Researcher: The target is a putative pterin-4-alpha-carbinolamine dehydratase from Bacteria, and the binder is a nanobody numbered sequentially along its chain.

Target sequence: MTALTNQQILEQLNSLKSWIYVNNSISKEFEFKDFIQAMAFVNSVALEAEKMDHHPDILIYGWNKVKINISTHSAGGVTEKDFQLAKKIEERIK

Starting nanobody: QVQLVETGGGLVQPGGSLRLSCTASGFTFKDYNMTWYRQAPGKQRELVAVIAGSTSEGNYTDSVRGRFTISRDNTKNMVYLQMNSLKPEDTAVYYCNVGKNKSWGQGTQVTVSS

Co-folded model of the target and the binder:
């Protein structure tokens, strides 16, 4: 699996809703009504990550906020699999 | 339904500066990343810079990093491209766009002439 070039990352970011490229990862913060909604989202992301065998960094903080960071450590950067996970995460938002 | 209007182009000398503006409508502007593209005569349209919706973080191609700054004003539904240290190879029609939208604006011509 090969890390994407800067150009390829920018093209993929253009098609996503508010994801950014930072610290050699793609990242998005989500805000929910309350802690329970945030935890439900985290669990849905965890299930998707397990299905793909590709796991993001997940941080719940501030009671109702979730930060997701995705990268492919073995490739030393961002890969197509990271964007695939990002798209699956977006599909689980209600 | 998506409408994009680019302004601010012009003729400048190498080393000069220009500020491009893009007015966008027909979608929830603040929720989407916005992108500037450019197309030189006889070349394919290429991505220049992307700006995130909520964080206003900019990402750039290598050829413009350090010279161009993308910014946005979510209250006015506007995206900007500050272009400094302009070079003849920056000569192109510049366009803004969002997501996979296939409808392009007319663009704004930037000409850098020695």
């Amino acid at each position: 699996m090969t890390a994407l070039t800067n150009q390829q990352i920018l093209e993929q970011l253009n098609s996503l809703k508010s994801w950014i490229y930072v610290n050699n990862s793609i990242s998005k913060e989500f805000e929910f009504k309350d802690f329970i909604q945030a935890m439900a989202f985290v669990n849905s992301v965890a299930l998707e990550a397990e299905k793909m065998d590709h796991h993001p960094d997940i941080l719940i903080y501030g009671w109702n906020k979730v930060k997701i960071n995705i990268s492919t450590h073995s490739a030393g950067g961002v890969t197509e699999k990271d964007f695939q996970l990002a798209k699956k995460i977006e599909e689980r938002i209600k | 339904q998506v409408q994009l209007v680019e302004t601010g182009g012009g003729l400048v000398q190498p080393g000069g500066s220009l500020r491009l503006s893009c007015t966008a409508s027909g979608f929830t502007f603040k929720d989407y990343n916005m992108t500037w593209y450019r197309q030189a005569p006889g070349k394919q349209r290429e991505l220049v810079a992307v700006i995130a919706g909520s964080t206003s973080e900019g990402n750039y191609t290598d050829s413009v990093r350090g010279r161009f700054t993308i910014s946005r004003d979510n209250t006015k539904n506007m995206v900007y491209l500050q272009m400094n240290s302009l070079k003849p190879e920056d000569t192109a029609v510049y366009y803004c766009n969002v997501g996979k939208n296939k409808s392009w604006g007319q663009g704004t011509q930037v000409t850098v002439s020695s």

Modeller: The structures and binding effects here are all computed, not measured, and any of them could be mistaken.

Researcher: The first step is Gly53Leu, in CDR2. How does it fare?

Modeller: It is predicted to impair binding, so the starting design stays the template. Gly53 only grazes the target's Ser18. Leu53 has no reliably placed contact in the model, so there is no sign that its larger greasy side chain finds a partner beside that small polar residue.

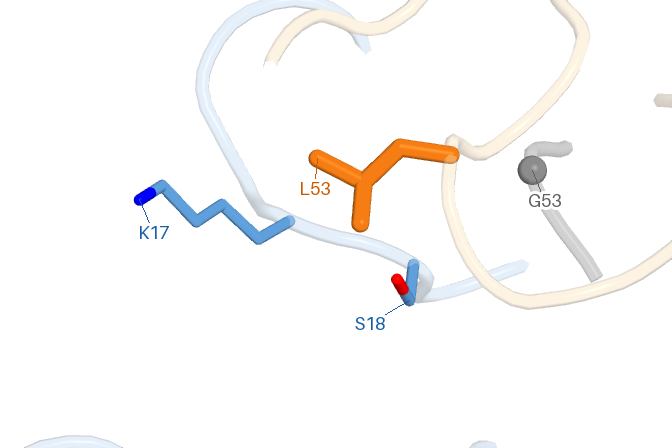
Gly53Leu near target residues Lys17 and Ser18, with the old side chain in gray, the new one in orange and the target in blue. Only one of the repeated predictions is pictured each time, with dashes for its possible hydrogen bonds; the discussion ignores those that don't recur across predictions.

Researcher: Next is Val50Pro, also in CDR2.

Modeller: The predicted effect is negative, and the template is unchanged. Val50 rests against the target's Leu10, one nonpolar side chain against another. Proline is nonpolar too, but its placement is uncertain, so the contacts don't explain the loss.

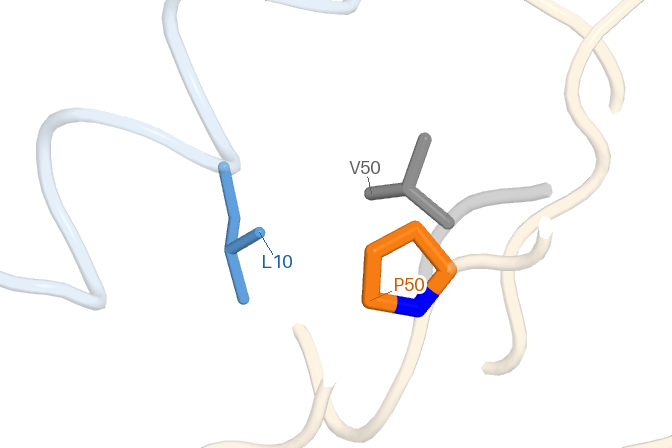
Val50Pro beside target residue Leu10.

Researcher: What about Tyr32Phe in CDR1, which removes only a hydroxyl?

Modeller: It is predicted to bind about as well as the template, which is kept. Tyr32 lies against the target's Lys17. Phe32 keeps the aromatic ring, and the near-tie suggests that the hydroxyl matters little, though the model doesn't place the new ring with confidence.

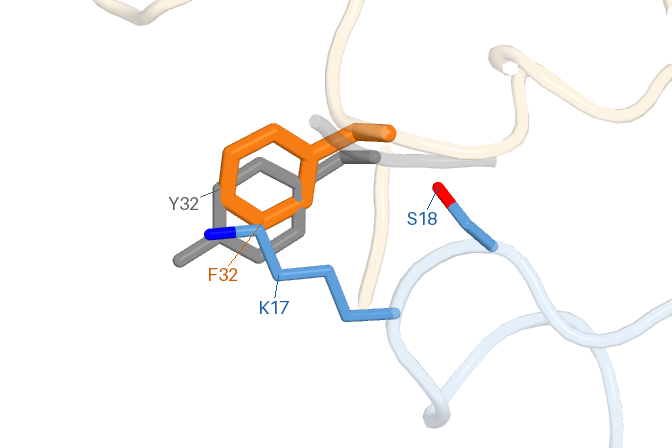
Tyr32Phe near target residues Lys17 and Ser18.

Researcher: The next step pairs Thr35Asn in CDR1 with Gly99Lys in CDR3.

Modeller: The pair scores below the template and is dropped. Thr35 hydrogen-bonds to the target's Asn14, and the backbone of Gly99 also hydrogen-bonds to Asn14. Neither replacement has a dependable position. A lysine at 99 may be unwelcome with the target's own positive Lys17 nearby, but the two mutations can't be separated.

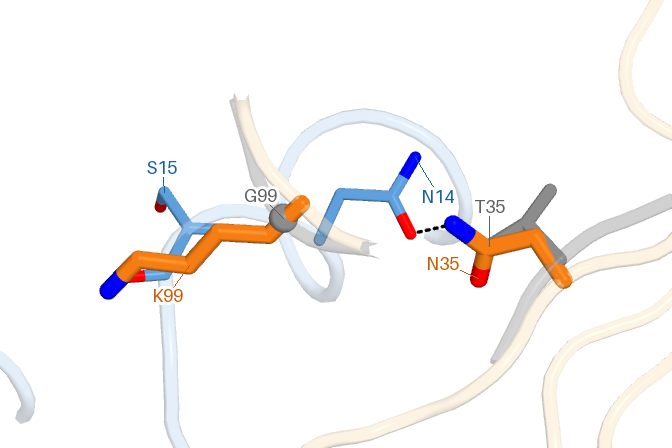
Thr35Asn and Gly99Lys near target residues Asn14 and Ser15.

Researcher: Now Glu57Val in CDR2 together with Gly99Tyr in CDR3.

Modeller: This pair is predicted to improve binding, and both mutations go into the template. Tyr99 now covers the target's Ser15, Leu16 and Lys17, where Gly99 had offered only backbone hydrogen bonds to Asn14. At 57, the contact with the target's Ile20 thins from a firm one with glutamate to a light one with valine. Elsewhere, Asp62 gains a hydrogen bond to the target's Asn6, while Asn33 loses one to the backbone of Leu13. The broad aromatic surface of Tyr99 is a likely contributor, but nothing here isolates it from Val57.

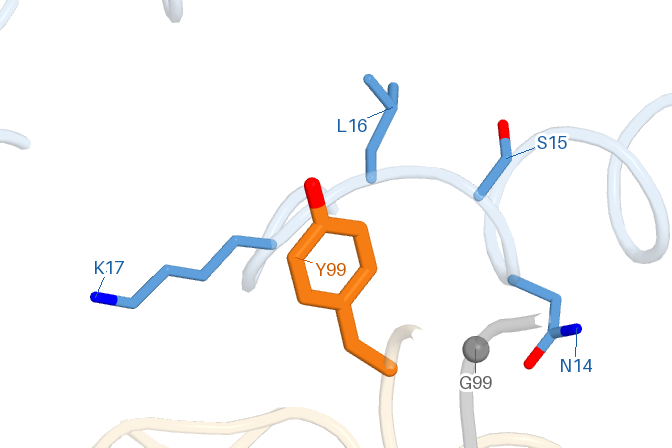
Gly99Tyr beside target residues Asn14, Ser15, Leu16 and Lys17.

Researcher: From that new template, Ser56Gly in CDR2 and Tyr99Asn in CDR3 are tried together.

Modeller: They are predicted to weaken binding, so Ser56 and Tyr99 remain. Ser56 has no steady contact with the target, whereas Tyr99 spans Ser15 to Lys17. Asparagine is smaller and lacks the ring, which may be why the pair loses out. Neither new residue is placed reliably, and the share due to each is unknown.

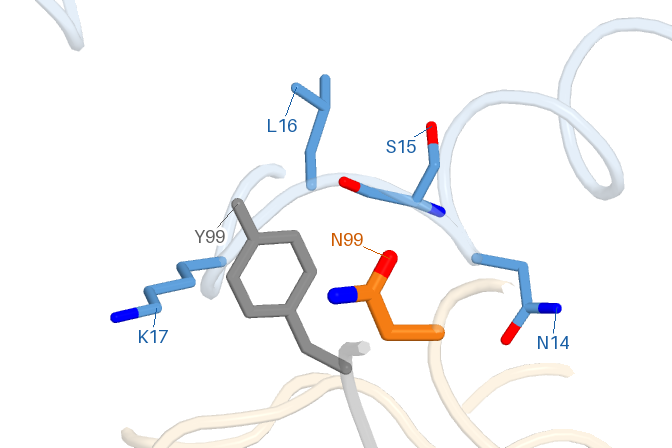
Tyr99Asn near target residues Asn14, Ser15, Leu16 and Lys17.

Researcher: Then a single mutation in CDR1, Asn33Tyr.

Modeller: It is predicted to bind far worse, and Asn33 is kept. That asparagine sits against the target's Ser18, and its side chain hydrogen-bonds to the backbone of Trp19. Tyrosine is much bulkier and may not fit in the same space, although the model gives no trustworthy position for it.

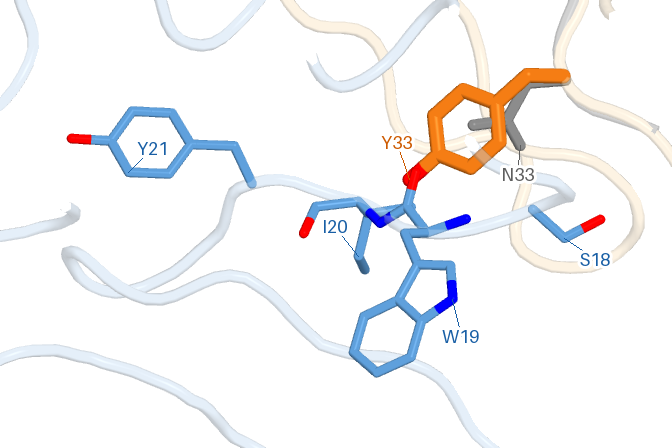
Asn33Tyr laid onto the template's pose, near target residues Ser18, Trp19, Ile20 and Tyr21.

Researcher: Asn59Arg, at the end of CDR2, is next.

Modeller: The predicted effect is close to nil, and the template keeps its asparagine. Asn59 touches the target's Leu10 and Tyr21, and its side chain hydrogen-bonds to the backbone of Tyr21. Arg59 reproduces all of this. Both side chains are polar and able to hydrogen-bond, which fits the tie.

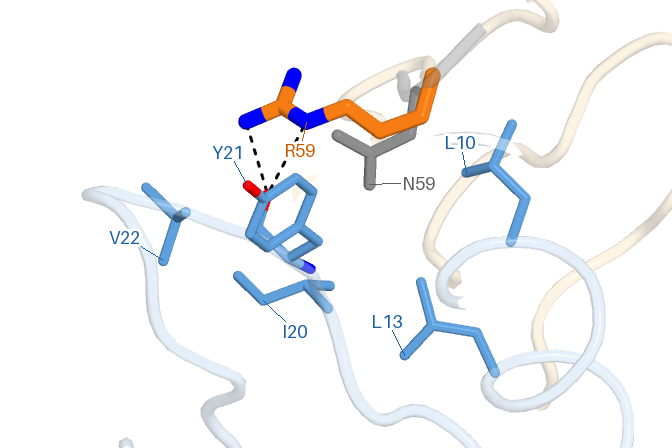
Asn59Arg among target residues Leu10, Leu13, Ile20, Tyr21 and Val22.

Researcher: How does Asn59Ser do when combined with Tyr99Met?

Modeller: The combination is predicted to impair binding and is not carried forward. It puts at risk both the Asn59 contacts with Leu10 and Tyr21 and the cover Tyr99 gives to Ser15, Leu16 and Lys17. Serine is shorter than asparagine, and methionine has no aromatic ring. Either change could matter, but both new side chains are poorly defined.

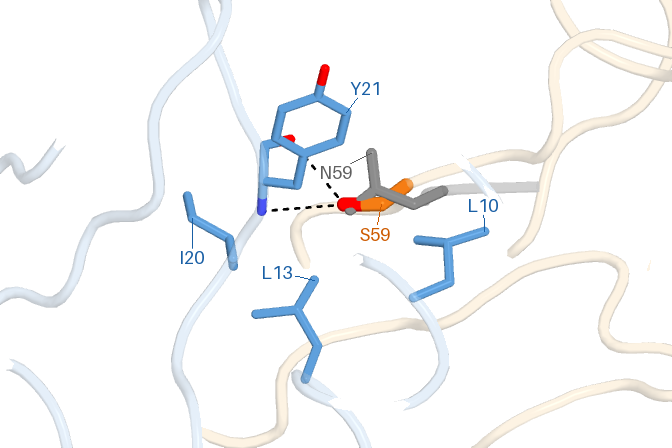
Asn59Ser near target residues Leu10, Leu13, Ile20 and Tyr21.

Researcher: Another pair follows: Asn33Ala in CDR1 and Asn59Tyr in CDR2.

Modeller: This scores far below the template, which stands. Alanine can't supply the side-chain hydrogen bond that Asn33 makes to the backbone of Trp19, a plausible part of the loss. Tyr59 replaces an asparagine that hydrogen-bonds to the backbone of Tyr21. With neither new residue confidently placed, the damage can't be divided between them.

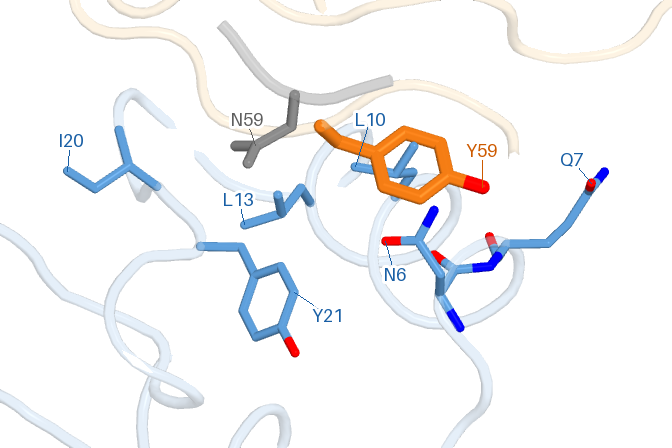
Asn59Tyr laid onto the template's pose, near target residues Asn6, Gln7, Leu10, Leu13, Ile20 and Tyr21.

Researcher: Position 53 comes up again, this time as Gly53Pro.

Modeller: It is predicted to strengthen binding, and Pro53 joins the template. In the current template Gly53 has no steady contact with the target, while Pro53 rests on Ser18. Around it, the Asn33 backbone gains a hydrogen bond to the backbone of Lys17 and Thr55 reaches Ile20, though the Asp31 backbone gives up its bond to Ser18. Proline adds a compact nonpolar surface, which may suit this spot better than the bulkier leucine tried on the starting design.

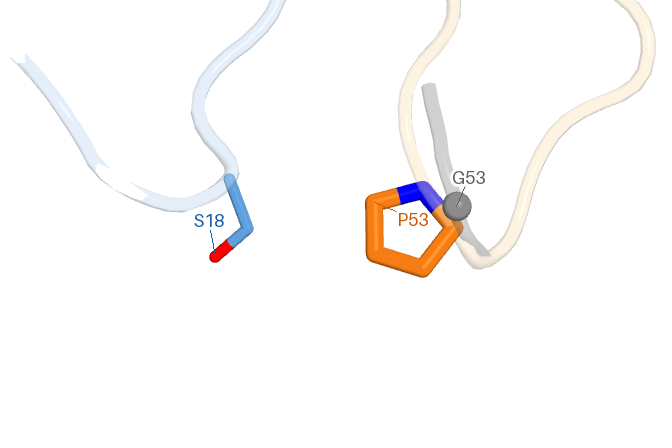
Gly53Pro beside target residue Ser18.

Researcher: Now Tyr32Asn in CDR1 with Tyr99Glu in CDR3.

Modeller: Together they are predicted to weaken binding greatly, and both tyrosines stay. Tyr32 lies on Lys17, and Tyr99 covers Ser15, Leu16 and Lys17. The pair removes two aromatic rings from this patch, a probable reason for the drop. Glutamate's charge is opposite to that of Lys17, but any attraction evidently doesn't make up for the loss. The new side chains have no clear positions.

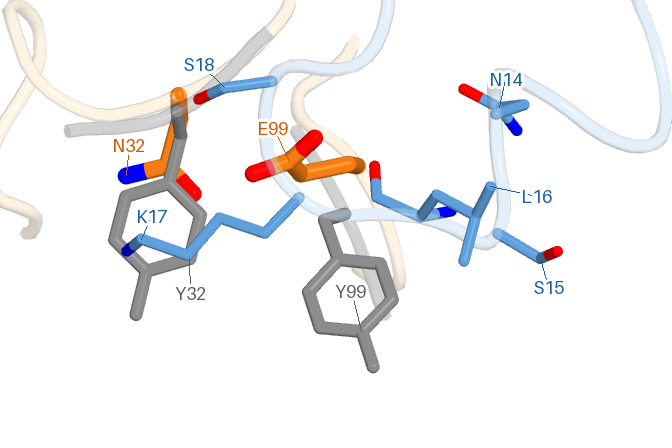
Tyr32Asn and Tyr99Glu near target residues Asn14, Ser15, Leu16, Lys17 and Ser18.

Researcher: Asp31Glu and Thr35Ser, both in CDR1, are tested as a pair.

Modeller: They leave predicted binding essentially unchanged, so neither is adopted. Asp31 has only slight contact with Lys17 and Ser18, while Glu31 forms a salt bridge with Lys17. Position 35 touches Asn14 lightly before and after, and Val50 settles more firmly on Leu10. The contacts look richer, yet the prediction shows no gain, and they don't say why.

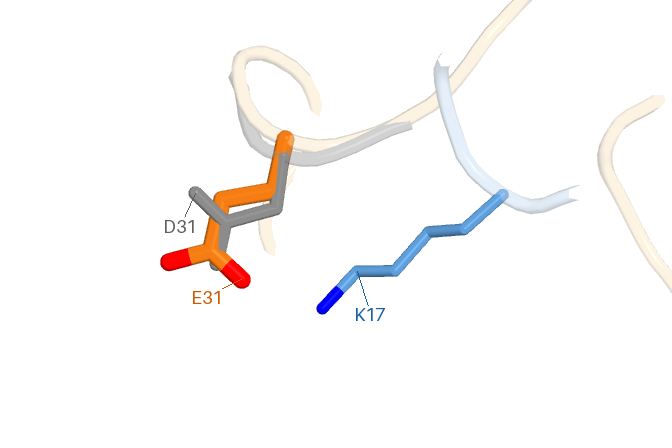
Asp31Glu near target residue Lys17.

Researcher: What does Ala52Gly in CDR2 do?

Modeller: It is predicted to bind far better, and Gly52 enters the template. Oddly, the visible contact shrinks: Ala52 sits against Ile20, and Gly52 hardly meets it. Perhaps the smaller residue relieves crowding, but the contact list alone doesn't account for so large a gain.

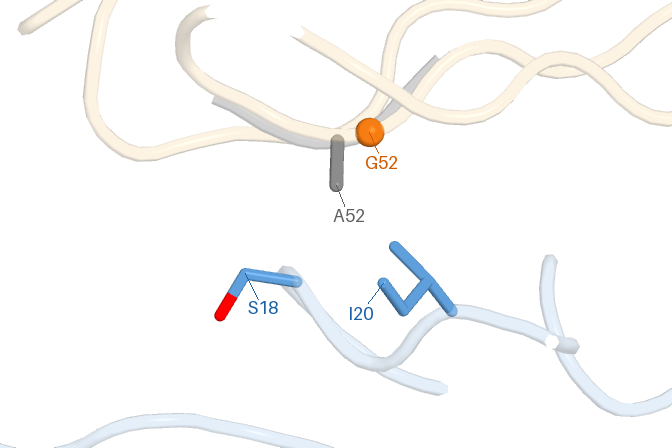
Ala52Gly near target residues Ser18 and Ile20.

Researcher: Position 52 changes again in the next step, Gly52Asp, along with Tyr99Phe in CDR3.

Modeller: The predicted effect is strongly negative, and the template keeps Gly52 and Tyr99. Asp52 presses on Ile20, and Asn33 gains contact with Lys17. Phe99 covers the same Ser15, Leu16 and Lys17 as tyrosine did. A charged aspartate against a greasy isoleucine is a poor match and the likelier culprit, but losing the Tyr99 hydroxyl can't be ruled out.

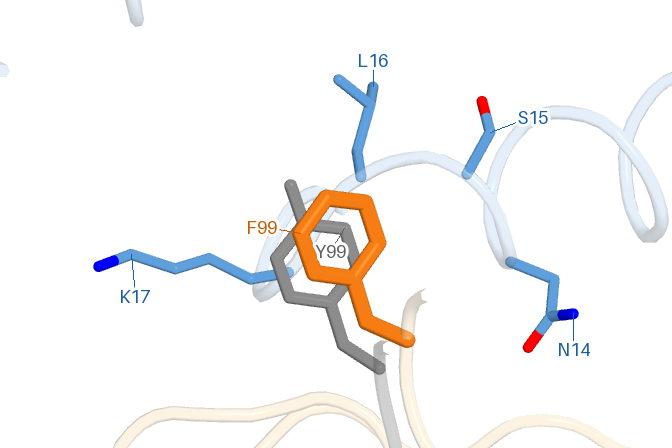
Tyr99Phe beside target residues Asn14, Ser15, Leu16 and Lys17.

Researcher: And Val50Arg, in CDR2?

Modeller: It is predicted to bind worse, so Val50 is retained. Val50 has only a light touch on Leu10. Arg50 reaches Leu10 and Leu13, and its side chain hydrogen-bonds to the backbone of Trp19. More contact doesn't bring a better prediction here, perhaps because a positive charge is poorly matched to two leucines.

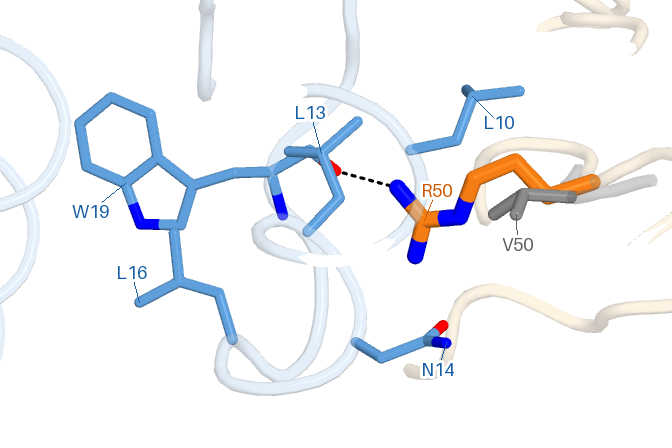
Val50Arg among target residues Leu10, Leu13, Asn14, Leu16 and Trp19.

Researcher: The next pair is Pro53Ala in CDR2 and Tyr99Asn in CDR3.

Modeller: It scores far below the template, and neither mutation is kept. Ala53 merely brushes Ser18, where Pro53 sits firmly. Asn99 has only weak contact with the stretch from Asn14 to Lys17, and Lys100 moving onto Ser15 doesn't compensate. Both new side chains are smaller, which fits the thinner contact, but their separate effects remain unknown.

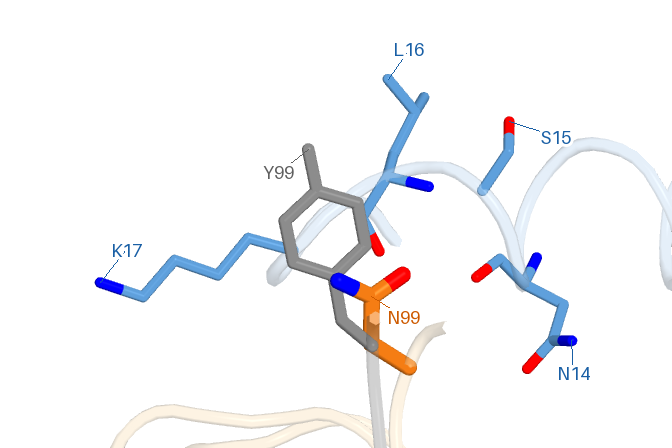
Tyr99Asn near target residues Asn14, Ser15, Leu16 and Lys17.

Researcher: Which design finishes best, and what separates it from the start?

Modeller: The template with Gly52, Pro53, Val57 and Tyr99 does. It is predicted to bind far better than the starting nanobody, with moderate confidence in the modelled interface.

Final nanobody: QVQLVETGGGLVQPGGSLRLSCTASGFTFKDYNMTWYRQAPGKQRELVAVIGPSTSVGNYTDSVRGRFTISRDNTKNMVYLQMNSLKPEDTAVYYCNVYKNKSWGQGTQVTVSS

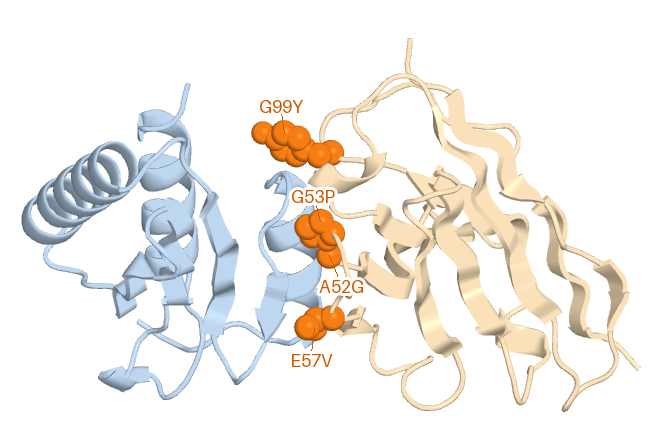
The whole final complex, with the target in pale blue, the binder in pale orange and the side chains that differ from the start as orange spheres.

Researcher: So what does this target want from a binder?

Modeller: The predictions favor aromatic side chains over the target's Ser15 to Lys17 stretch. Tyr99 arrived with Val57, and every later replacement of it was paired with another mutation, so its own worth is likely but unproven. At 32, tyrosine and phenylalanine score alike.

Asn33 looks hard to replace: tyrosine alone is far worse, and alanine is too, though alongside Asn59Tyr. Its side chain serves the backbone of Trp19. At 59, a polar side chain that can hydrogen-bond to the backbone of Tyr21 is favored, and asparagine and arginine do equally well.

In CDR2, the predictions favor glycine at 52, compact proline at 53 and nonpolar valine at 50. They speak against leucine at 53 and against proline or arginine at 50. Aspartate at 52 also looks unwise, though it was tested only with Tyr99Phe. Val57 meets Ile20 and Val22 in the final model, but its separate contribution is untested.

The wider caution is about counting contacts. Arg50 gains them and scores worse, Glu31 gains a salt bridge without benefit, and Gly52 loses contact yet scores far better. A side chain's fit to its surroundings seems to matter more than how much it touches.